# An antibody Fv against the exodeoxyribonuclease 7 small subunit

The surface covered by this binder consisted of two helical stretches and the loop between them, on the small subunit of exodeoxyribonuclease 7 from Gammaproteobacteria. It was largely acidic, with a few basic and hydrophobic side chains among the carboxylates. All structures were computed, as was every judgment that a mutation strengthened, weakened or preserved binding; nothing was measured.

Target sequence: MSEETNDKKLSEQIDELSALVKRLEDPSIELEDALAVYESGMKIAQAAQKALEQAEQRIETVSGNTES

Starting antibody: VH: QVQLVESGGGVVRPGRSLRLSCAASGFTLSDYEMNWVRQAPGKGLEWVAYIKGPRNEKYYRDSVKGRFTISRDDSKNTLYLQMNSLRTEDTAVYYCARGFRDSEDPSGRLGGIKVWGLGTTVTVSS VL: DIVMTQSPLSLSVTPGEPASISCRSSQSLRDDKGLSNLDWYLQKPGHSPQLLIYLAMVRHSGVPDRFSGSGSGTEYTLKISRVEAEDVGVYYCMQSIQAPYTFGQGTKLEIK

The two are predicted to dock like this:
């Protein structure tokens, strides 16, 4: 349940980040919107980085247990 | 300064007509999807119509189709709503509202409805 | 037409406490890029509506960071981390994925 929920959250965050990056590439984007979209994208990127670091810690823990 | 100013509201009997105007300043009206949104006394917001794009694409809520016509005059930077065959349920404050910037990529719409006028009141009563 | 359903319809909050408003749509608001075409508006007493959030989670310029939006598909939430007196008014969600655009019924927020 919670692991499946975490996978959906990370996948949704990556999809949202990709969509936001594409909107920043629109040459007609107004500065006000570009700044708002950039700010939201940075928060999503930070959340995704944190989730990846937590997943790496879990993998590292499992590897250590196996070696011992 | 970006601004929208509505005018043309009033008190009329059912079956009559009114034309609302919305003067835009500080931006080019034809670059944006322009909307009318109304609010009956004590009620919620209700979208009425928009006009967008270089071909003046229009869409109306069902309850006003055939009675209301949205249009714009780019030389005057002004949006209009012609309201014919008015009914008591059309009584509301009518807001002019600047919506999404027109984009060649439909999936690239941004911004929401950021600029609203102060509204003009239409009262339809016997 | 896409039906937008808000809950609660009324909310009384002690200043400094959080508030949460839900919005549910009768069909998905996600576009083909994966972003939800869902806006949040505040109408303060005696004023025109003002945009708070667009694309479900993008905060409009000048909106305090205590406001946040989340959700996807058919379920969306507006949160206020610490309610202030200036937040009093009626909150509306609106879908813009297809015309006719439709609003929720509104959620009136009052200070307790």
């Amino acid at each position: 349940m919670s692991e499946e929920t975490n996978d959906k959250k990370l996948s949704e965050q990556i999809d949202e980040l990709s969509a936001l990056v594409k909107r920043l590439e629109d040459p007609s984007i107004e500065l006000e919107d570009a700044l708002a979209v950039y700010e939201s994208g940075m928060k999503i990127a930070q959340a995704a980085q944190k989730a990846l670091e937590q997943a790496e810690q879990r993998i590292e823990t499992v590897s250590g247990n196996t070696e011992s | 300064q970006v601004q929208l100013v509505e005018s043309g509201g009033g008190v009329v009997r059912p079956g009559r007509s009114l034309r609302l105007s919305c003067a835009a300043s500080g931006f080019t009206l034809s670059d944006y999807e322009m909307n009318w949104v109304r609010q009956a006394p004590g009620k919620g917001l209700e979208w009425v119509a928009y006009i967008k794009g270089p071909r003046n694409e229009k869409y109306y809520r069902d309850s006003v189709k055939g009675r209301f016509t949205i249009s714009r005059d780019d030389s005057k930077n002004t949006l209009y709503l012609q309201m014919n065959s008015l009914r008591t349920e059309d009584t509301a404050v009518y807001y002019c509202a600047r919506g999404f910037r027109d984009s060649e990529d439909p999936s690239g719409r941004l911004g929401g409805i950021k600029v609203w006028g102060l509204g003009t009141t239409v009262t339809v009563s016997s | 037409d896409i039906v937008m359903t808000q809950s609660p319809l009324s909310l009384s909050v002690t200043p400094g406490e959080p508030a949460s408003i839900s919005c549910r749509s009768s069909q998905s608001l996600r576009d083909d890029k994966g972003l939800s075409n869902l806006d949040w508006y505040l109408q303060k007493p005696g004023h025109s509506p003002q945009l708070l959030i667009y694309l479900a989670m993008v905060r409009h310029s000048g909106v305090p960071d205590r406001f946040s939006g989340s959700g996807s598909g058919t379920e969306y939430t507006l949160k206020i981390s610490r309610v202030e007196a200036e937040d009093v008014g009626v909150y509306y969600c609106m879908q813009s994925i297809q015309a006719p655009y439709t609003f929720g019924q509104g959620t009136k927020l009052e200070i307790k």

Numbering runs sequentially along each chain, without an antibody scheme. Binder residues are marked heavy or light, and unmarked residues belong to the target. Each design was made from and compared with the parent sequence, meaning the best one up to that point.

## The basic pair, K22 and R23

The first design changed K to D at light position 33, in CDR-L1. The lysine had rested against K22, placing like charges together. With this mutation introduced, the predicted affinity for the target rose. The aspartate formed salt bridges with K22 and R23, so the gain could have reflected new attraction, relief of repulsion or both. Light D33 entered the parent sequence.

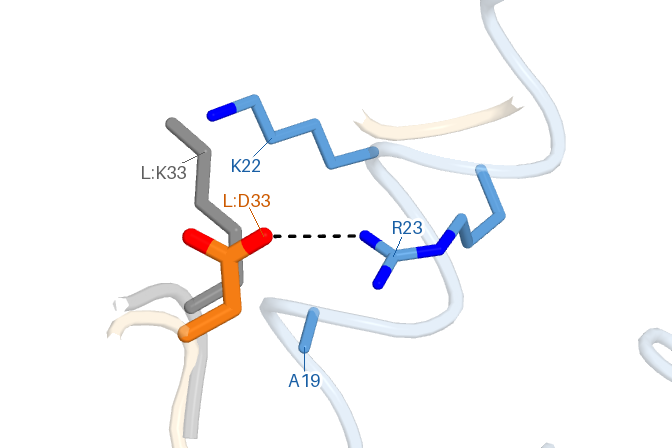
K to D at light position 33, with the old side chain gray, the new one orange and target residues A19, K22 and R23 blue. Each close-up shows one of several predicted models, with close polar atoms joined by dashes; the text counts only contacts that most of the models share.

In CDR-H3, P to D at heavy position 106 replaced a proline that only grazed K22 and R23. This binder was predicted to bind about as strongly as the parent sequence, which was retained. The aspartate found no lasting partner, suggesting that mere proximity to the basic pair was not enough.

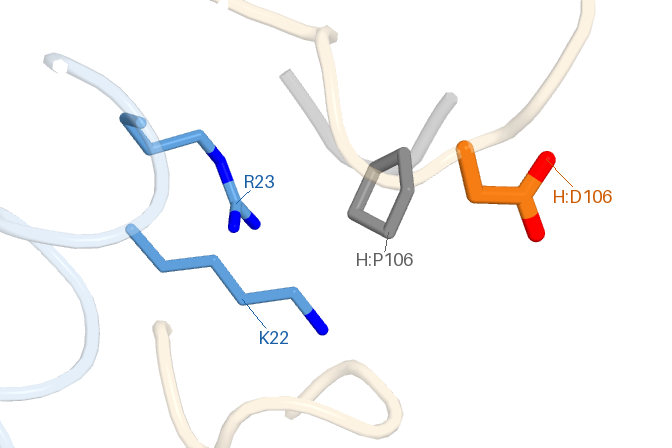
P to D at heavy position 106, with target K22 and R23.

Further along that loop, G to L at heavy position 108 added a side chain where glycine had made no stable contact. The modelled interface was plausibly more stable afterward, and the mutation was kept. Leucine lay against K22, R23 and D26. Charged residues have nonpolar carbon stems, and covering these probably helped.

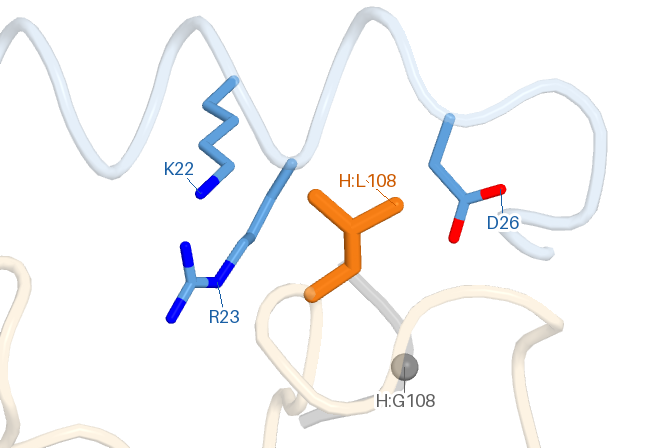
G to L at heavy position 108, with target K22, R23 and D26 and the old binder laid onto the new pose.

## Across the two helices

One design combined S to W at heavy position 107 with M to Q at light position 57 and V to Y at light position 58, both in CDR-L2. The serine had made a hydrogen bond to K22 and a backbone hydrogen bond to R23. The methionine had touched L20, and the valine A36 and V37. These mutations rendered the binder far less potent in the prediction and were dropped. It could not be placed reliably on the target, so crowding by the aromatic rings was only a possible explanation.

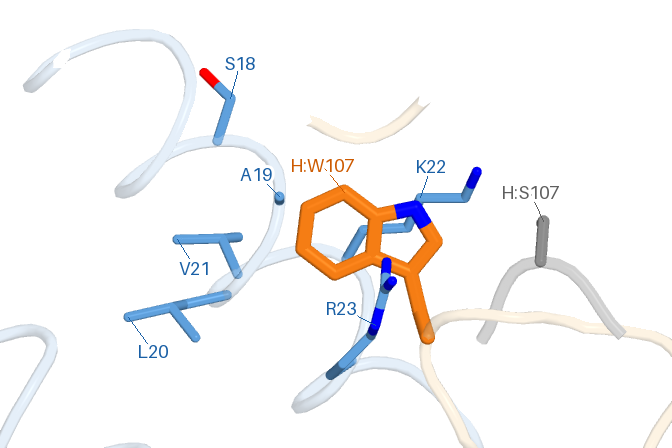
S to W at heavy position 107, laid onto the earlier design's pose, with target S18 through R23.

Another joined R to L at heavy position 55, L to V at light position 35 and R to Q at light position 59. Heavy R55, in CDR-H2, had no regular partner. Light L35, in CDR-L1, had covered E16, A19 and L20, while light R59 had paired with E39 close to the like charge of K43. The combination was predicted to be strongly detrimental to binding and was set aside. Heavy L55 stayed unengaged, and light Q59 hydrogen-bonded to S40 and K43. Light V35 touched A19 and R23 but missed E16 and L20. Either that reduced reach or the lost salt bridge could have mattered.

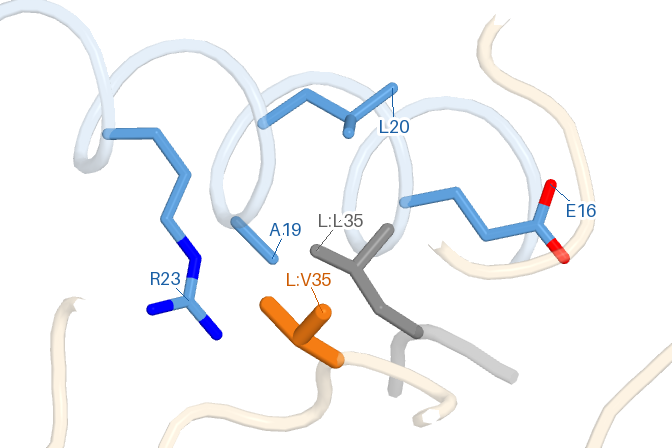
L to V at light position 35, with target E16, A19, L20 and R23.

R to Q at light position 59 was also combined with L to P at light position 35 and L to G at heavy position 108. This replaced the same two light residues and the leucine covering K22, R23 and D26. The variant's computed affinity was far lower than that of the parent sequence, which stood. Glutamine behaved as before, and glycine made only a backbone hydrogen bond to D26. Proline missed E16 and L20, and light D31 and light D33 lost their salt bridges to R23. Reduced packing and a distorted CDR-L1 were both plausible causes.

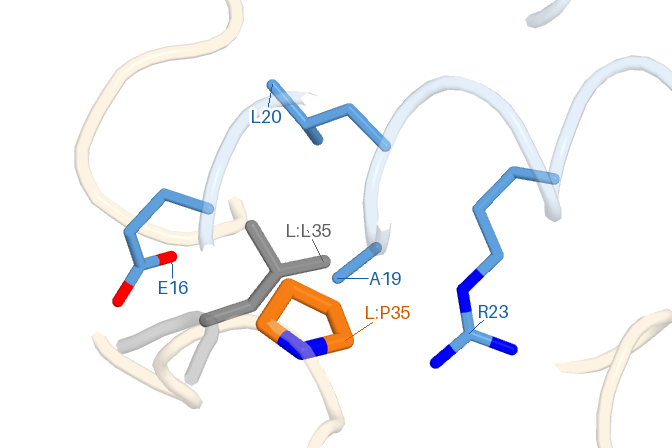
L to P at light position 35, with target E16, A19, L20 and R23.

## The acidic pair, E32 and D33

H to N at light position 60 replaced a CDR-L2 histidine that just brushed E32. With asparagine introduced, predicted affinity held roughly steady, and the parent sequence was unchanged. The new residue made no persistent contact, so little seemed to depend on this position.

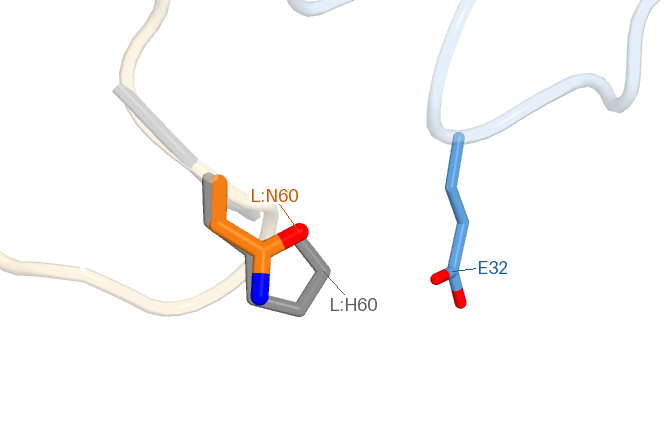
H to N at light position 60, with target E32.

K to L at heavy position 114 replaced a CDR-H3 lysine that had formed a salt bridge with the target's D33. This binder was expected to bind much more weakly than the parent sequence and was not kept. Leucine did not engage the target. Since the mutation came alone, the likely cause was the loss of a positive charge facing an acidic patch.

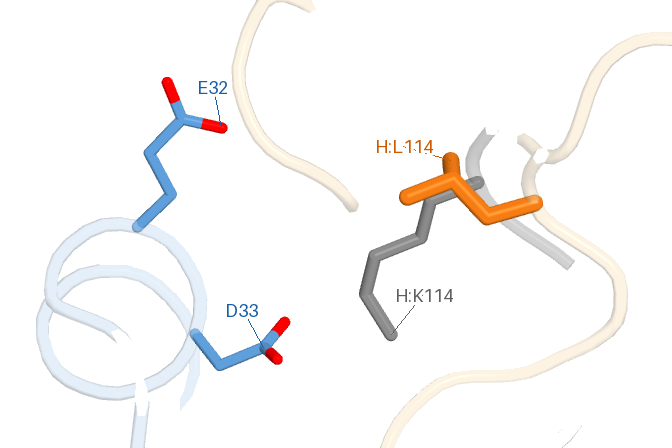
K to L at heavy position 114, with target E32 and D33.

## The helix beneath CDR-L1

D to W at light position 33 replaced the aspartate that touched A19 and paired with K22 and R23. The modelled interface was plausibly as stable as before, and aspartate stayed in the parent sequence. Tryptophan only skimmed D15, A19 and R23, while light L35 gained contact with R23. The salt bridges thus appeared dispensable, suggesting that the earlier gain here owed much to removing the lysine.

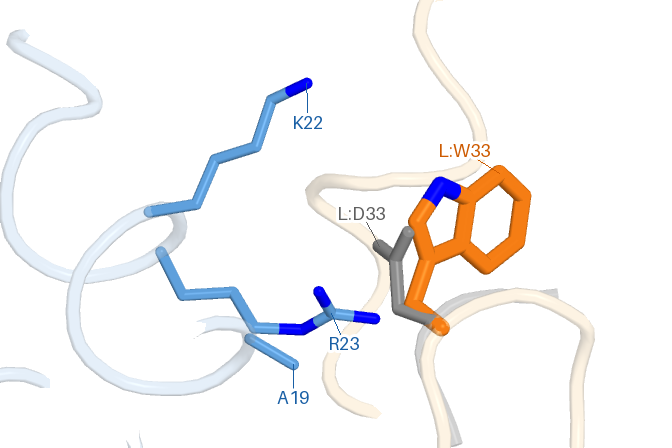
D to W at light position 33, with target A19, K22 and R23.

The next design carried P to K at heavy position 54, S to D at heavy position 107 and L to V at light position 35. The proline had no settled contact, the serine had bonded to K22 and R23, and the leucine had covered E16, A19 and L20. Together the mutations made the binder less potent by prediction, and none was kept. Heavy K54 found no partner, while heavy D107 formed a salt bridge with K22 and preserved the backbone bond to R23. Light V35 touched only A19, again hinting that valine was too short, although its effect was not isolated.

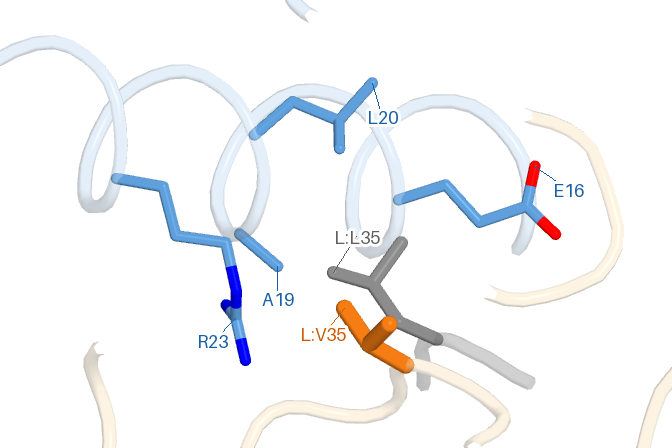
L to V at light position 35, with target E16, A19, L20 and R23.

Y to G at heavy position 32 came with R to K at light position 30 and N to L at light position 37. The CDR-H1 tyrosine had lain against E30 and hydrogen-bonded to it. The arginine had grazed E12 and D15, and the asparagine had no stable contact. The set was predicted to be beneficial for binding, and all three entered the parent sequence. Light K30 formed a salt bridge with E12, whereas heavy G32 and light L37 did not engage the target. Elsewhere, heavy R98 and heavy K114 paired with E30, and heavy F100 settled against D33, which lost its hydrogen bond to light Y54. Removing the tyrosine may have opened E30 to CDR-H3, but no single mutation could be credited.

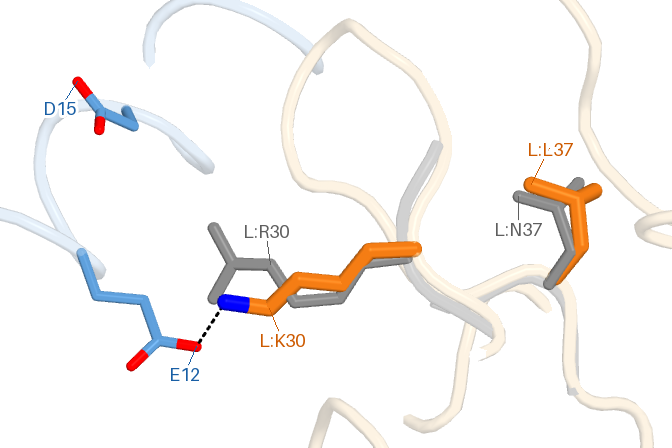
R to K at light position 30 and N to L at light position 37, with target E12 and D15.

## The connecting loop and its flanking helices

R to S at heavy position 101 replaced an arginine that lay against E30, formed a salt bridge with it and hydrogen-bonded to the S28 backbone. The variant's predicted affinity was similar to that of the parent sequence, which remained in place. Serine still touched E30 and hydrogen-bonded to it, perhaps sufficient with other positive side chains nearby.

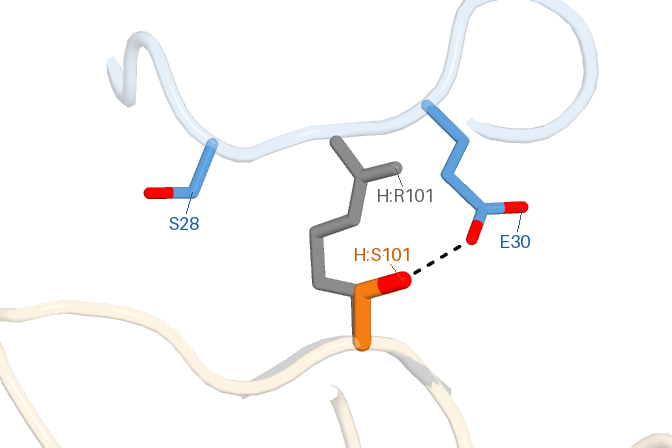
R to S at heavy position 101, with target S28 and E30.

K to R at heavy position 114 exchanged a lysine that by now paired with E30, E32 and D33. With arginine introduced, computed affinity stayed about level, and lysine was retained. Arginine kept the salt bridges to E32 and D33, though not E30, and the light chain's bonds to E12 lapsed. Set beside the leucine result, this suggested that positive charge mattered more here than exact shape.

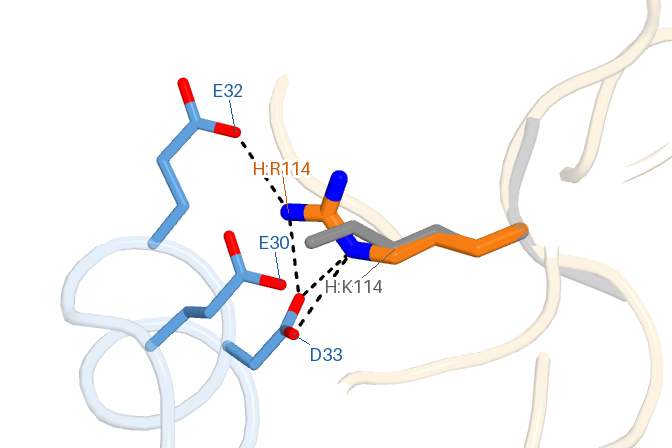
K to R at heavy position 114, with target E30, E32 and D33.

V to I at light position 58 enlarged a side chain resting on A36, V37 and S40. This binder was predicted to bind about as well as the parent sequence, so valine stayed. Isoleucine held A36 and V37 and exchanged S40 for L20, apparently an even trade.

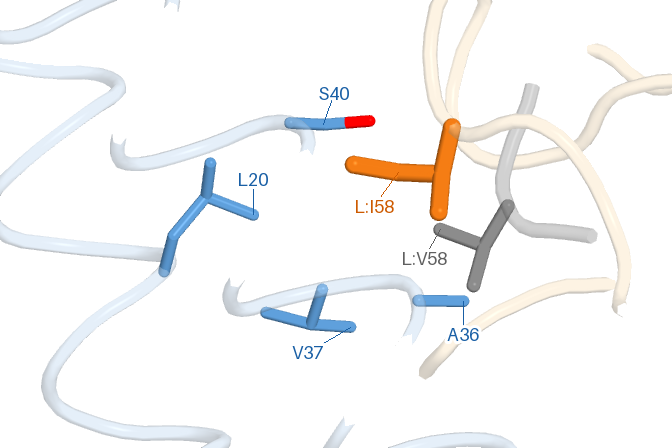
V to I at light position 58, with target L20, A36, V37 and S40.

F to N at heavy position 100 was combined with L to Q at heavy position 110 and S to H at light position 61. The phenylalanine had touched D33, the leucine R23, I29 and D33, and the serine E32. The computed interface was plausibly less stable, and the design was dropped. Histidine kept E32, but asparagine scarcely reached D33, and glutamine retained D33 alone. Making both hydrophobic CDR-H3 residues polar probably cost useful packing.

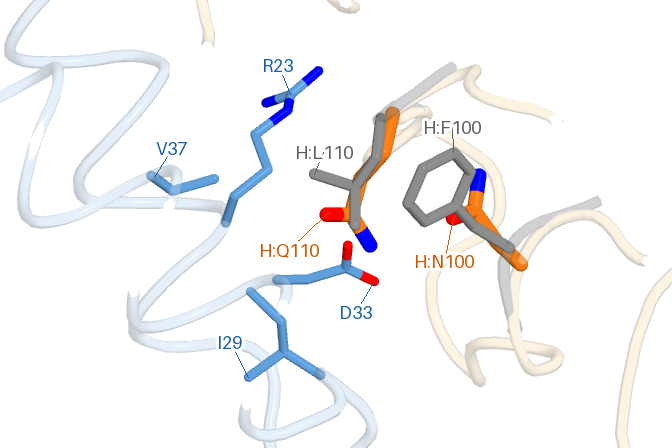
L to Q at heavy position 110 and F to N at heavy position 100, with target R23, I29, D33 and V37.

S to Y at heavy position 107 and L to Y at heavy position 108 came with V to N at light position 58. The serine had made a backbone bond to R23, the leucine had covered K22 and D26, and the valine A36, V37 and S40. The mutations were predicted to render the binder far less potent and were not kept. No dependable binding geometry emerged, so contacts could not explain the result.

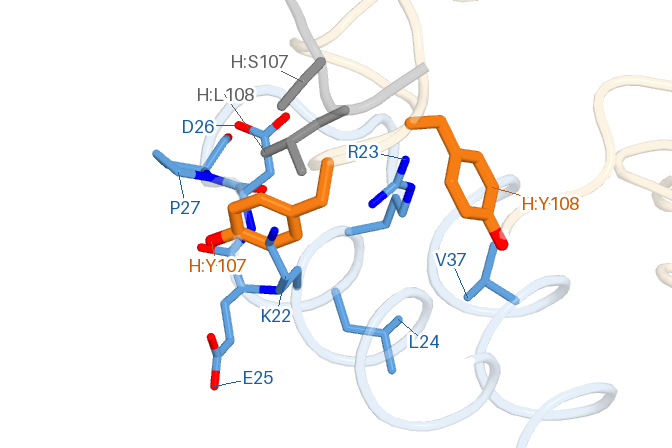
L to Y at heavy position 108 and S to Y at heavy position 107, laid onto the earlier design's pose, with target K22 through P27 and V37.

S to N at heavy position 103 accompanied K to H at light position 30 and L to P at light position 35. The serine had hydrogen-bonded to D26, the lysine had paired with E12, and the leucine had spanned E16, A19, L20 and R23. The set was predicted to be highly detrimental to binding and was discarded. Asparagine preserved the D26 bond, but histidine lost E12. Proline again missed E16 and L20, and light D31 again lost R23, pointing to CDR-L1 as the likely source.

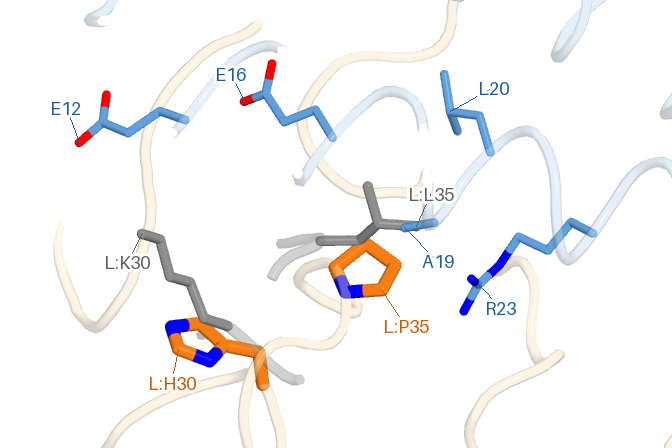
L to P at light position 35 and K to H at light position 30, with target E12, E16, A19, L20 and R23.

## The interface as a whole

The best design differed from the start by heavy G32 and L108 and light K30, D33 and L37. Its predicted binding was far better than that of the starting antibody, and its interface was modelled with confidence.

Final antibody: VH: QVQLVESGGGVVRPGRSLRLSCAASGFTLSDGEMNWVRQAPGKGLEWVAYIKGPRNEKYYRDSVKGRFTISRDDSKNTLYLQMNSLRTEDTAVYYCARGFRDSEDPSLRLGGIKVWGLGTTVTVSS VL: DIVMTQSPLSLSVTPGEPASISCRSSQSLKDDDGLSLLDWYLQKPGHSPQLLIYLAMVRHSGVPDRFSGSGSGTEYTLKISRVEAEDVGVYYCMQSIQAPYTFGQGTKLEIK

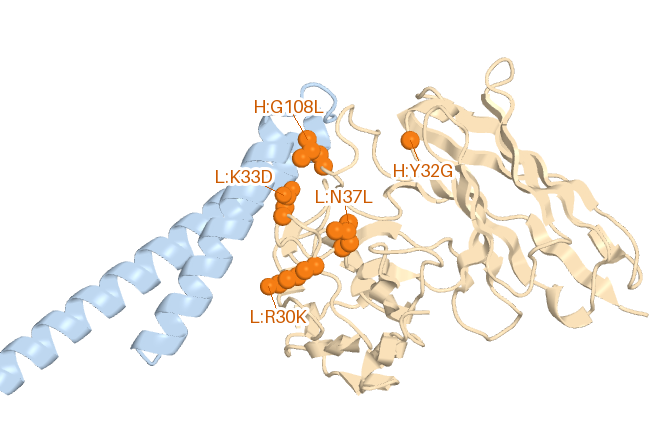
The whole final complex, with the target pale blue, the binder pale orange and side chains that differ from the start as orange spheres.

Single mutations gave the clearest lessons. The predictions favored lysine or arginine at heavy position 114, facing E32 and D33, and leucine over glycine at heavy position 108, against K22 and D26. At light position 33, beside the basic pair, they disfavored lysine and accepted either aspartate or tryptophan. Valine and isoleucine served equally at light position 58, over A36 and V37.

Less certainly, because the mutations came in groups, the predictions favored leucine at light position 35, hydrophobic side chains at heavy positions 100 and 110, and a small residue at heavy position 107. They argued against shortening light L35 or replacing it with proline, making the hydrophobic contacts polar, placing large rings at heavy position 107 and, most clearly, removing the positive charge at heavy position 114.